Researcher: The surface our binder covers is a patch of strands and adjoining loops on a PqqD family protein from Novosphingobium.

The target sequence is: MTPPLTGPISKRHDSFVETAIDDETVMMSLQSGDFFSLRGSAAAIWELLDGTRDRAAICAQLALEHTAQPDDIARDVDAFLNDLVSAGLIAAG

The starting design, a helical minibinder, is: SYEAFILLLIKLLYRLKNVDMAKFPEYREILEKMEAYKPIFIEIFKNEDEELFEEYADDFEEIREEAEEALEEIEEALEEEAEEEEEEEQ

In silico complex, binder last:
Amino acid sequence: MTPPLTGPISKRHDSFVETAIDDETVMMSLQSGDFFSLRGSAAAIWELLDGTRDRAAICAQLALEHTAQPDDIARDVDAFLNDLVSAGLIAAG
Amino acid sequence: SYEAFILLLIKLLYRLKNVDMAKFPEYREILEKMEAYKPIFIEIFKNEDEELFEEYADDFEEIREEAEEALEEIEEALEEEAEEEEEEEQ
């Protein structure tokens, strides 16, 4: 599903390994061995992908935690979720 | 656990992949060695294969030590370069 995700979003835990290095979350694909690293707002979004929040709920939670404008939050969330879908790291359902 | 040890090796590989090997070419060998082990890291995780981990455990400890030494040496060299840049700006 390449378009926007619908429903609660969760991580595909069998598709990667994850570890923390300094202020980054680093993931390695178990399919390709490629690395993906997340810092700052990307890491914050990643932590909200626990199977209980859809896109709107993720944006709402970030708006409570940050002073960024809602439109900027939504843009960043959408771009990041698209990257994660393209890499096969998340699903909605 | 063996999973924690493999995650440590993956961390070291990530840090080595972020090194400018044109500047530090003497460390290409440890990077290449760790890259060669990466398919084995993946197989151990995907299959939960503790026996395969144990087969490589001594080799993994050796590359852990080599990679940590390399990164320490690189960090020291980068600190020295940063000090030189500060002196030039003064």

Modeller: Every structure here is computed, so each effect on binding is a prediction rather than a measurement.

Researcher: Does L7V/I10L compromise predicted binding relative to the running best, our starting design?

Modeller: No, it roughly matches it. Both changes are in the binder's first helix. Shortening residue 7 shifts its contact from target V17 to T19, while leucine at 10 keeps target M28 but loses F35. The helix seems to tolerate this reshuffling of hydrophobic side chains, but neither change is kept.

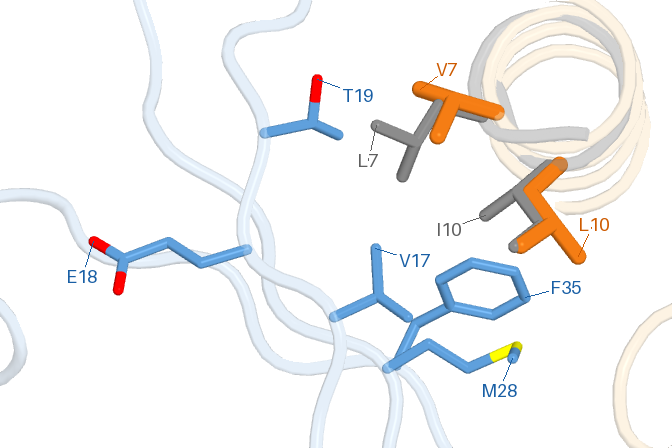
L7V/I10L beside target V17, E18, T19, M28 and F35, with old side chains gray, new ones orange and target residues blue. Dashes in these pictures mark polar contacts in a single prediction; a bond that most other predictions lack is treated as absent in the text.

Researcher: How does K11M/K38E compare with the running best in predicted affinity?

Modeller: It falls far short, and the candidate cannot be placed reliably on the target. Binder K11 lay against target T19 and I21 and hydrogen-bonded to the A20 backbone. Binder K38, in the second helix, lay against target M28 and G33 and bonded to the G33 backbone. Neither replacement can donate a side-chain hydrogen bond, which may matter, though their effects cannot be separated.

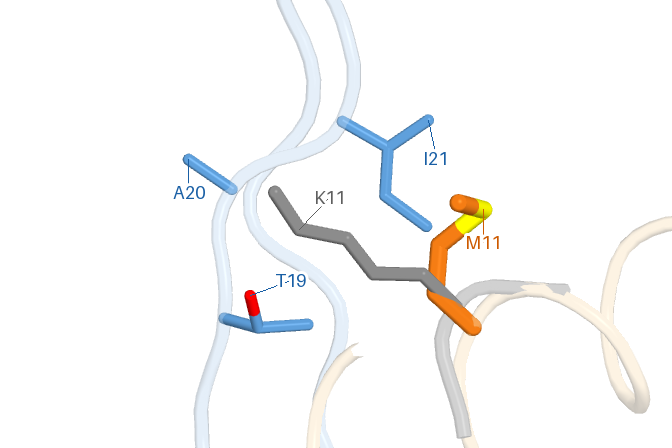
K11M near target T19, A20 and I21, with the candidate laid onto the earlier design's pose.

Researcher: Is I10N/K17F predicted to bind more strongly or more weakly than the running best?

Modeller: More weakly, with no trustworthy binding position. Binder I10 rested on target M28 and F35, and binder K17 also met F35. A polar asparagine probably suits that greasy patch poorly, although the rigid ring introduced at 17 could also be responsible.

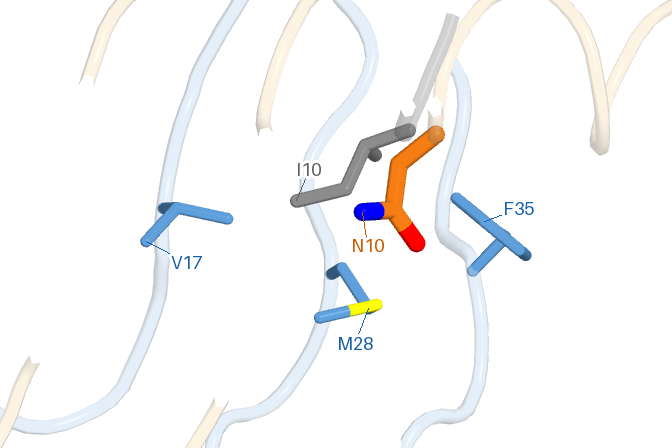
I10N near target V17, M28 and F35, overlaid on the earlier design's pose.

Researcher: Consider K11G/N18R. Does it raise, lower or preserve predicted binding?

Modeller: It raises it, and this becomes the running best. Glycine at 11 gives up the lysine's contacts and only grazes target I21, but binder R15 now settles against I21. Further along the first helix, N18 had no consistent partner, whereas R18 forms a salt bridge with target E24. The charge pairing plausibly helps, and removing the lysine may make room for R15. Neither change is tested alone.

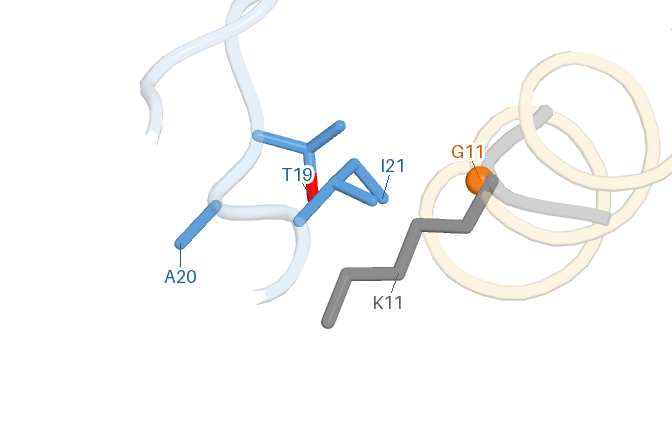
K11G beside target T19, A20 and I21.

Researcher: Claim: I10M/L13V is a better predicted binder than the running best. Agree or disagree?

Modeller: Disagree; it is predicted to bind worse. Binder residue 10 still reaches target M28 and F35, and residue 13 still reaches F35. However, binder K38 and I42 both lose contact with M28. The longer methionine may disturb how the two helices share that target side chain.

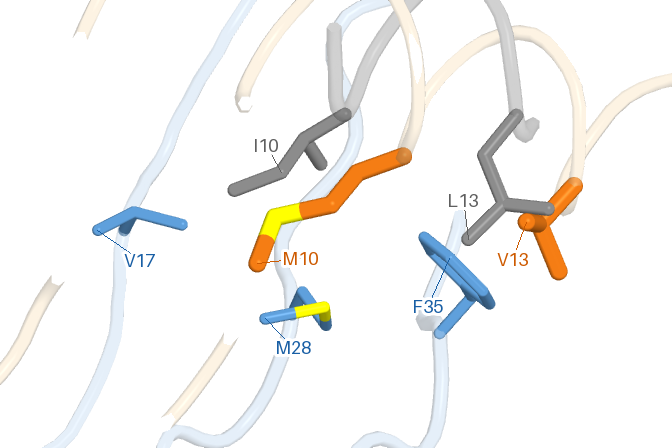
I10M/L13V with target V17, M28 and F35.

Researcher: Does I42E/K46I strengthen binding in the predictions?

Modeller: No, binding gets much weaker, and no reliable complex emerges. In the second helix, I42 covered target M28 and L30, and K46 lay along L30. Pressing a charged glutamate against those hydrophobic residues is likely to be costly, but the loss of the lysine may contribute too.

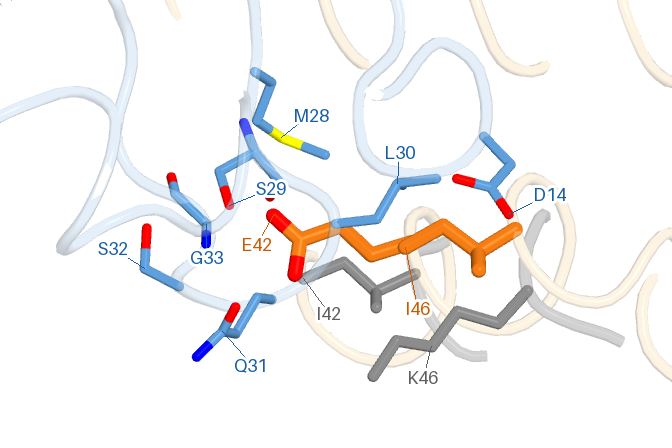
I42E/K46I laid onto the earlier design's pose, near target D14 and the stretch from M28 to G33.

Researcher: Does I10V/L13H/I63L/E76A compromise predicted binding?

Modeller: No, it's an improvement, and all four changes carry forward. The smaller valine at 10 keeps target M28 and F35, and histidine at 13 keeps F35, offering one ring to another. Binder Y14 gains both contact and a hydrogen bond with target S37, while binder I42 slips off M28. Residues 63 and 76, in the third helix, make no lasting contact before or after. The first helix may sit more snugly, but no single change can take the credit.

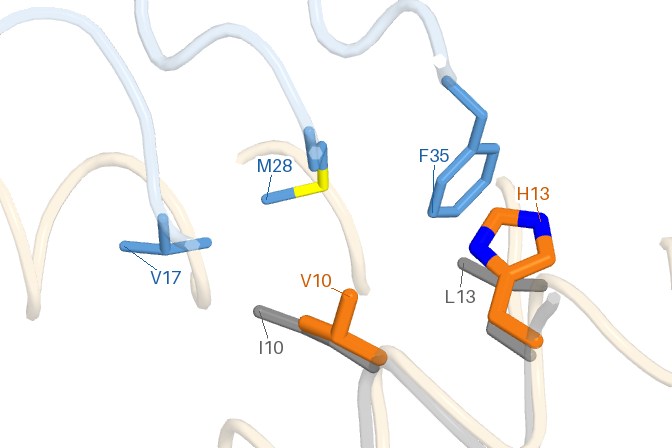
I10V/L13H with target V17, M28 and F35.

Researcher: Where does I42F/K46Y stand against the running best in predicted affinity?

Modeller: Far below it, without a dependable placement. Binder I42 and K46 both met target L30, in a loop. Two aromatic rings may be too bulky there. Since this candidate and I42E/K46I both remove the isoleucine and the lysine, they also leave open which original residue matters more.

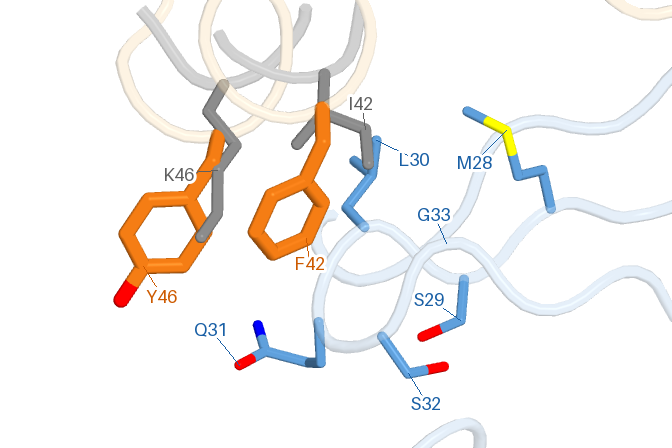
I42F/K46Y beside target M28, S29, L30, Q31, S32 and G33.

Researcher: Is F41I/E81A a stronger or weaker binder in the predictions?

Modeller: Stronger, so it becomes the running best. Neither residue 41, in the second helix, nor 81, in the third, touches the target consistently before or after. Binder L7 does gain contact with target T19. A shift in the binder's own packing is possible, but the contacts do not really explain the gain.

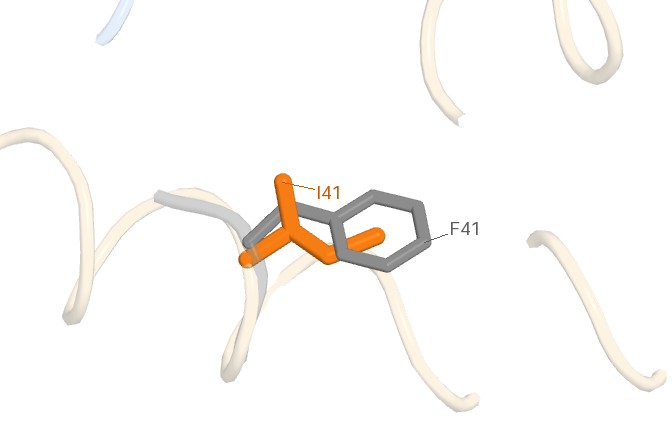
F41I, with no target residue close enough to be drawn.

Researcher: Consider I6L/K17M. Does it raise, lower or preserve predicted binding?

Modeller: It preserves it, and the running best stays. Binder residue 6 remains off the interface, and methionine at 17 meets target F35 as lysine did, presumably because both offer a long, flexible chain. Binder L7 loses target T19, and binder R18 loses a salt bridge that the running best makes with target D22, at no evident cost.

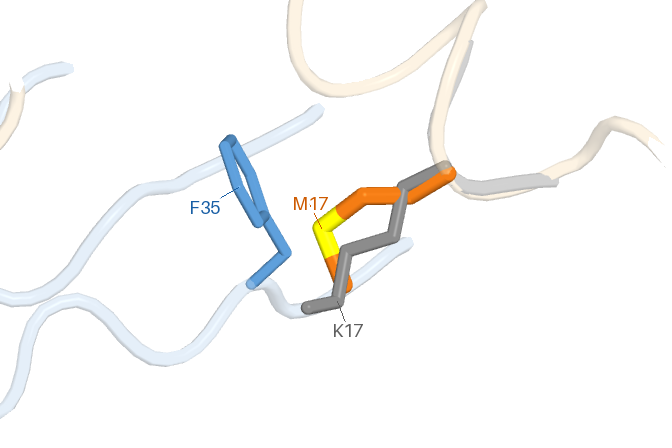
K17M beside target F35.

Researcher: Claim: V10L/Y14N is predicted to bind better than the running best. Agree or disagree?

Modeller: Disagree; it is predicted to bind far worse, and its position becomes uncertain. Binder V10 met target M28 and F35. Binder Y14 spread across target I21, E24, V26, F35 and S37, hydrogen-bonding to E24 and S37. Asparagine lacks both the ring and the reach for that role. Leucine at 10 was tolerated in an earlier background, so losing the tyrosine is the likelier cause.

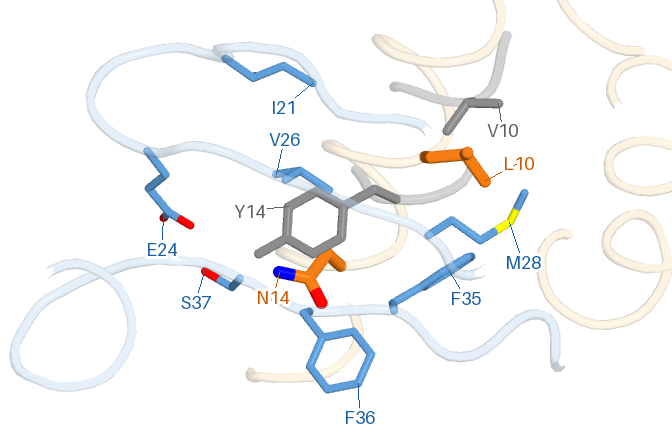
V10L/Y14N among target I21, E24, V26, M28, F35, F36 and S37.

Researcher: Does K17M/E26K strengthen predicted binding?

Modeller: No, it stays about the same, and neither change is kept. Binder M17 again holds the contact with target F35, and binder R18 again loses target D22. The charge reversal at binder residue 26, in the second helix, occurs where neither side chain has a regular target partner.

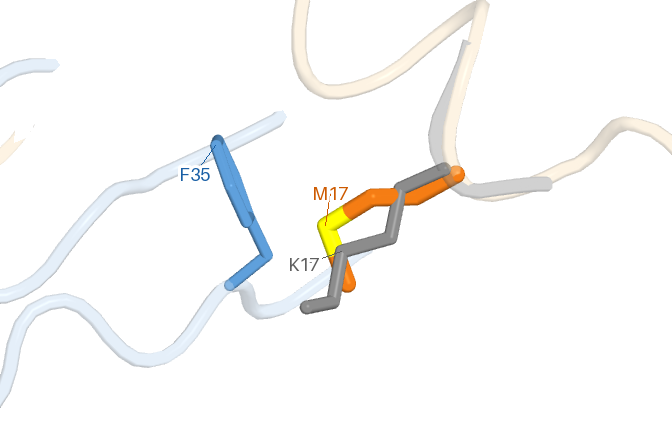
K17M next to target F35.

Researcher: Does G11R/H13V/K17L/K46L compromise predicted binding?

Modeller: Yes, it does. Binder R11 gains contact with target T19 and I21 and a hydrogen bond to T19, but binder R15 loses I21. Binder R18 loses target D22 and sits near target R39, a like charge. Binder V13 and L17 both keep target F35, while L46 keeps target L30 but cannot make the lysine's hydrogen bond to its backbone. The new contacts at 11 apparently fail to offset the losses elsewhere.

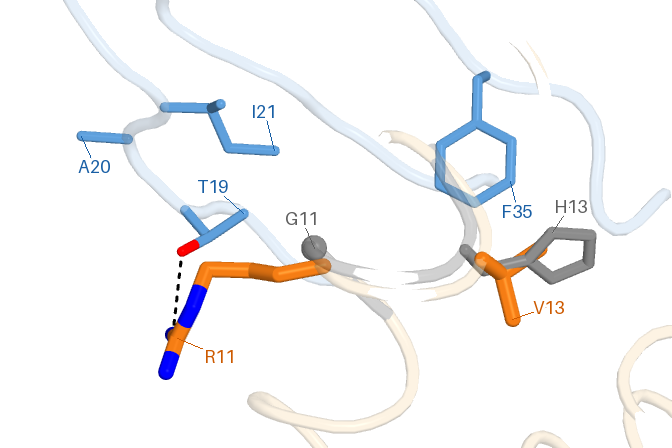
G11R/H13V with target T19, A20, I21 and F35.

Researcher: How does K17M/E79A compare with the running best in predicted affinity?

Modeller: It matches it closely, without replacing it. Binder residue 79, in the third helix, has no stable target contact either way, and M17 keeps target F35. Binder L7 loses target T19 and binder R18 loses target D22. That salt bridge disappears in all three K17M candidates without a clear penalty, so it looks dispensable.

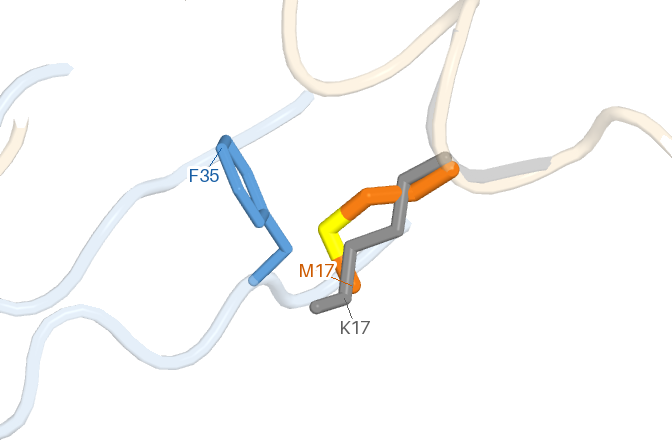
K17M shown with target F35.

Researcher: Is L7F/H13R/Y14W/F45L expected to bind more strongly or more weakly?

Modeller: Much more weakly, with no convincing arrangement on the target. Binder L7 lay along target V17, E18 and T19, binder H13 met target F35, and binder F45 covered target V17 and L30. Tryptophan at 14 is larger than tyrosine and lacks its hydroxyl, so it probably cannot reproduce the bonds to target E24 and S37. With so much altered, the cause remains unresolved.

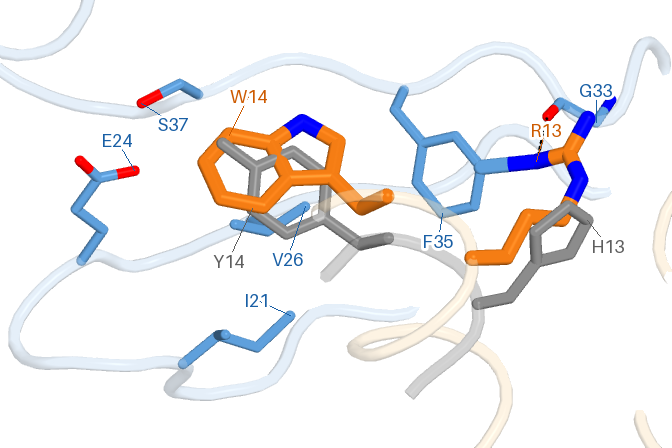
H13R/Y14W among target I21, E24, V26, G33, F35 and S37.

Researcher: Consider K17I/K46W. Does it raise, lower or preserve predicted binding?

Modeller: It lowers it. Binder I17 still touches target F35. Binder W46 keeps target L30 and adds Q31, but loses the hydrogen bond to the L30 backbone. That bond may be worth more than the extra surface, although the branched isoleucine at 17 could share the blame.

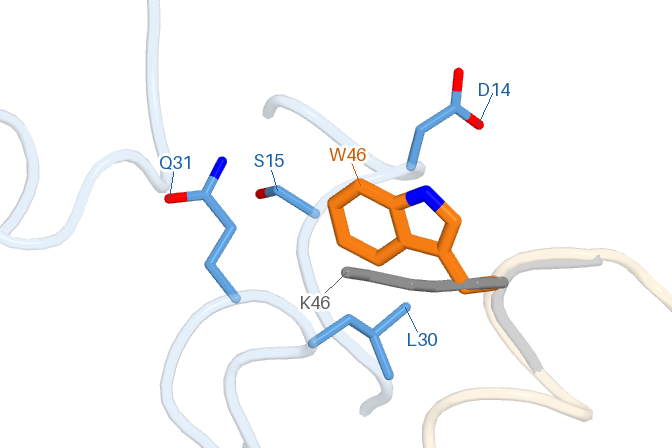
K46W near target D14, S15, L30 and Q31.

Researcher: Which design comes out best overall?

Modeller: The one carrying I10V/K11G/L13H/N18R/F41I/I63L/E76A/E81A. It is predicted to bind far better than the start, and its interface is modelled with confidence.

Its sequence is: SYEAFILLLVGLHYRLKRVDMAKFPEYREILEKMEAYKPIIIEIFKNEDEELFEEYADDFEELREEAEEALEEIEAALEEAAEEEEEEEQ

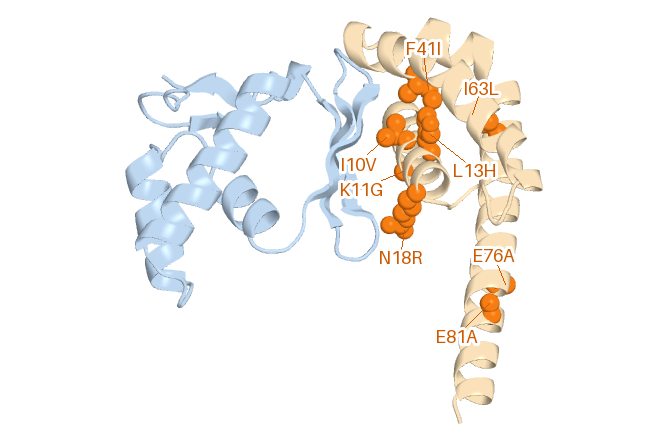
The whole final complex, with the target pale blue, the binder pale orange and side chains that differ from the start as orange spheres.

Researcher: What does this target want from a binder?

Modeller: The predictions favor hydrophobic cover for its strands, with polar bonds around the edges. On the binder's first helix, that means leucine at 7 along target V17 to T19, a compact hydrophobic residue at 10 over target M28 and F35, and tyrosine at 14 spanning target I21, V26 and F35 while bonding to E24 and S37. Target F35 is also met by histidine at binder position 13 and lysine or methionine at 17. Glycine at 11 accompanies binder R15 resting on target I21, and binder R18 pairs with target E24 and D22.

On the second helix, they favor I42 and F45 covering target M28, L30 and V17, flanked by K38 and K46, which bond to the backbone at target G33 and L30.

They argue against polar or charged residues at binder positions 10 and 42, extra bulk at 42 and 46, and replacing Y14, K38 or K46. Every candidate combines several changes, so these preferences are inferences about individual positions.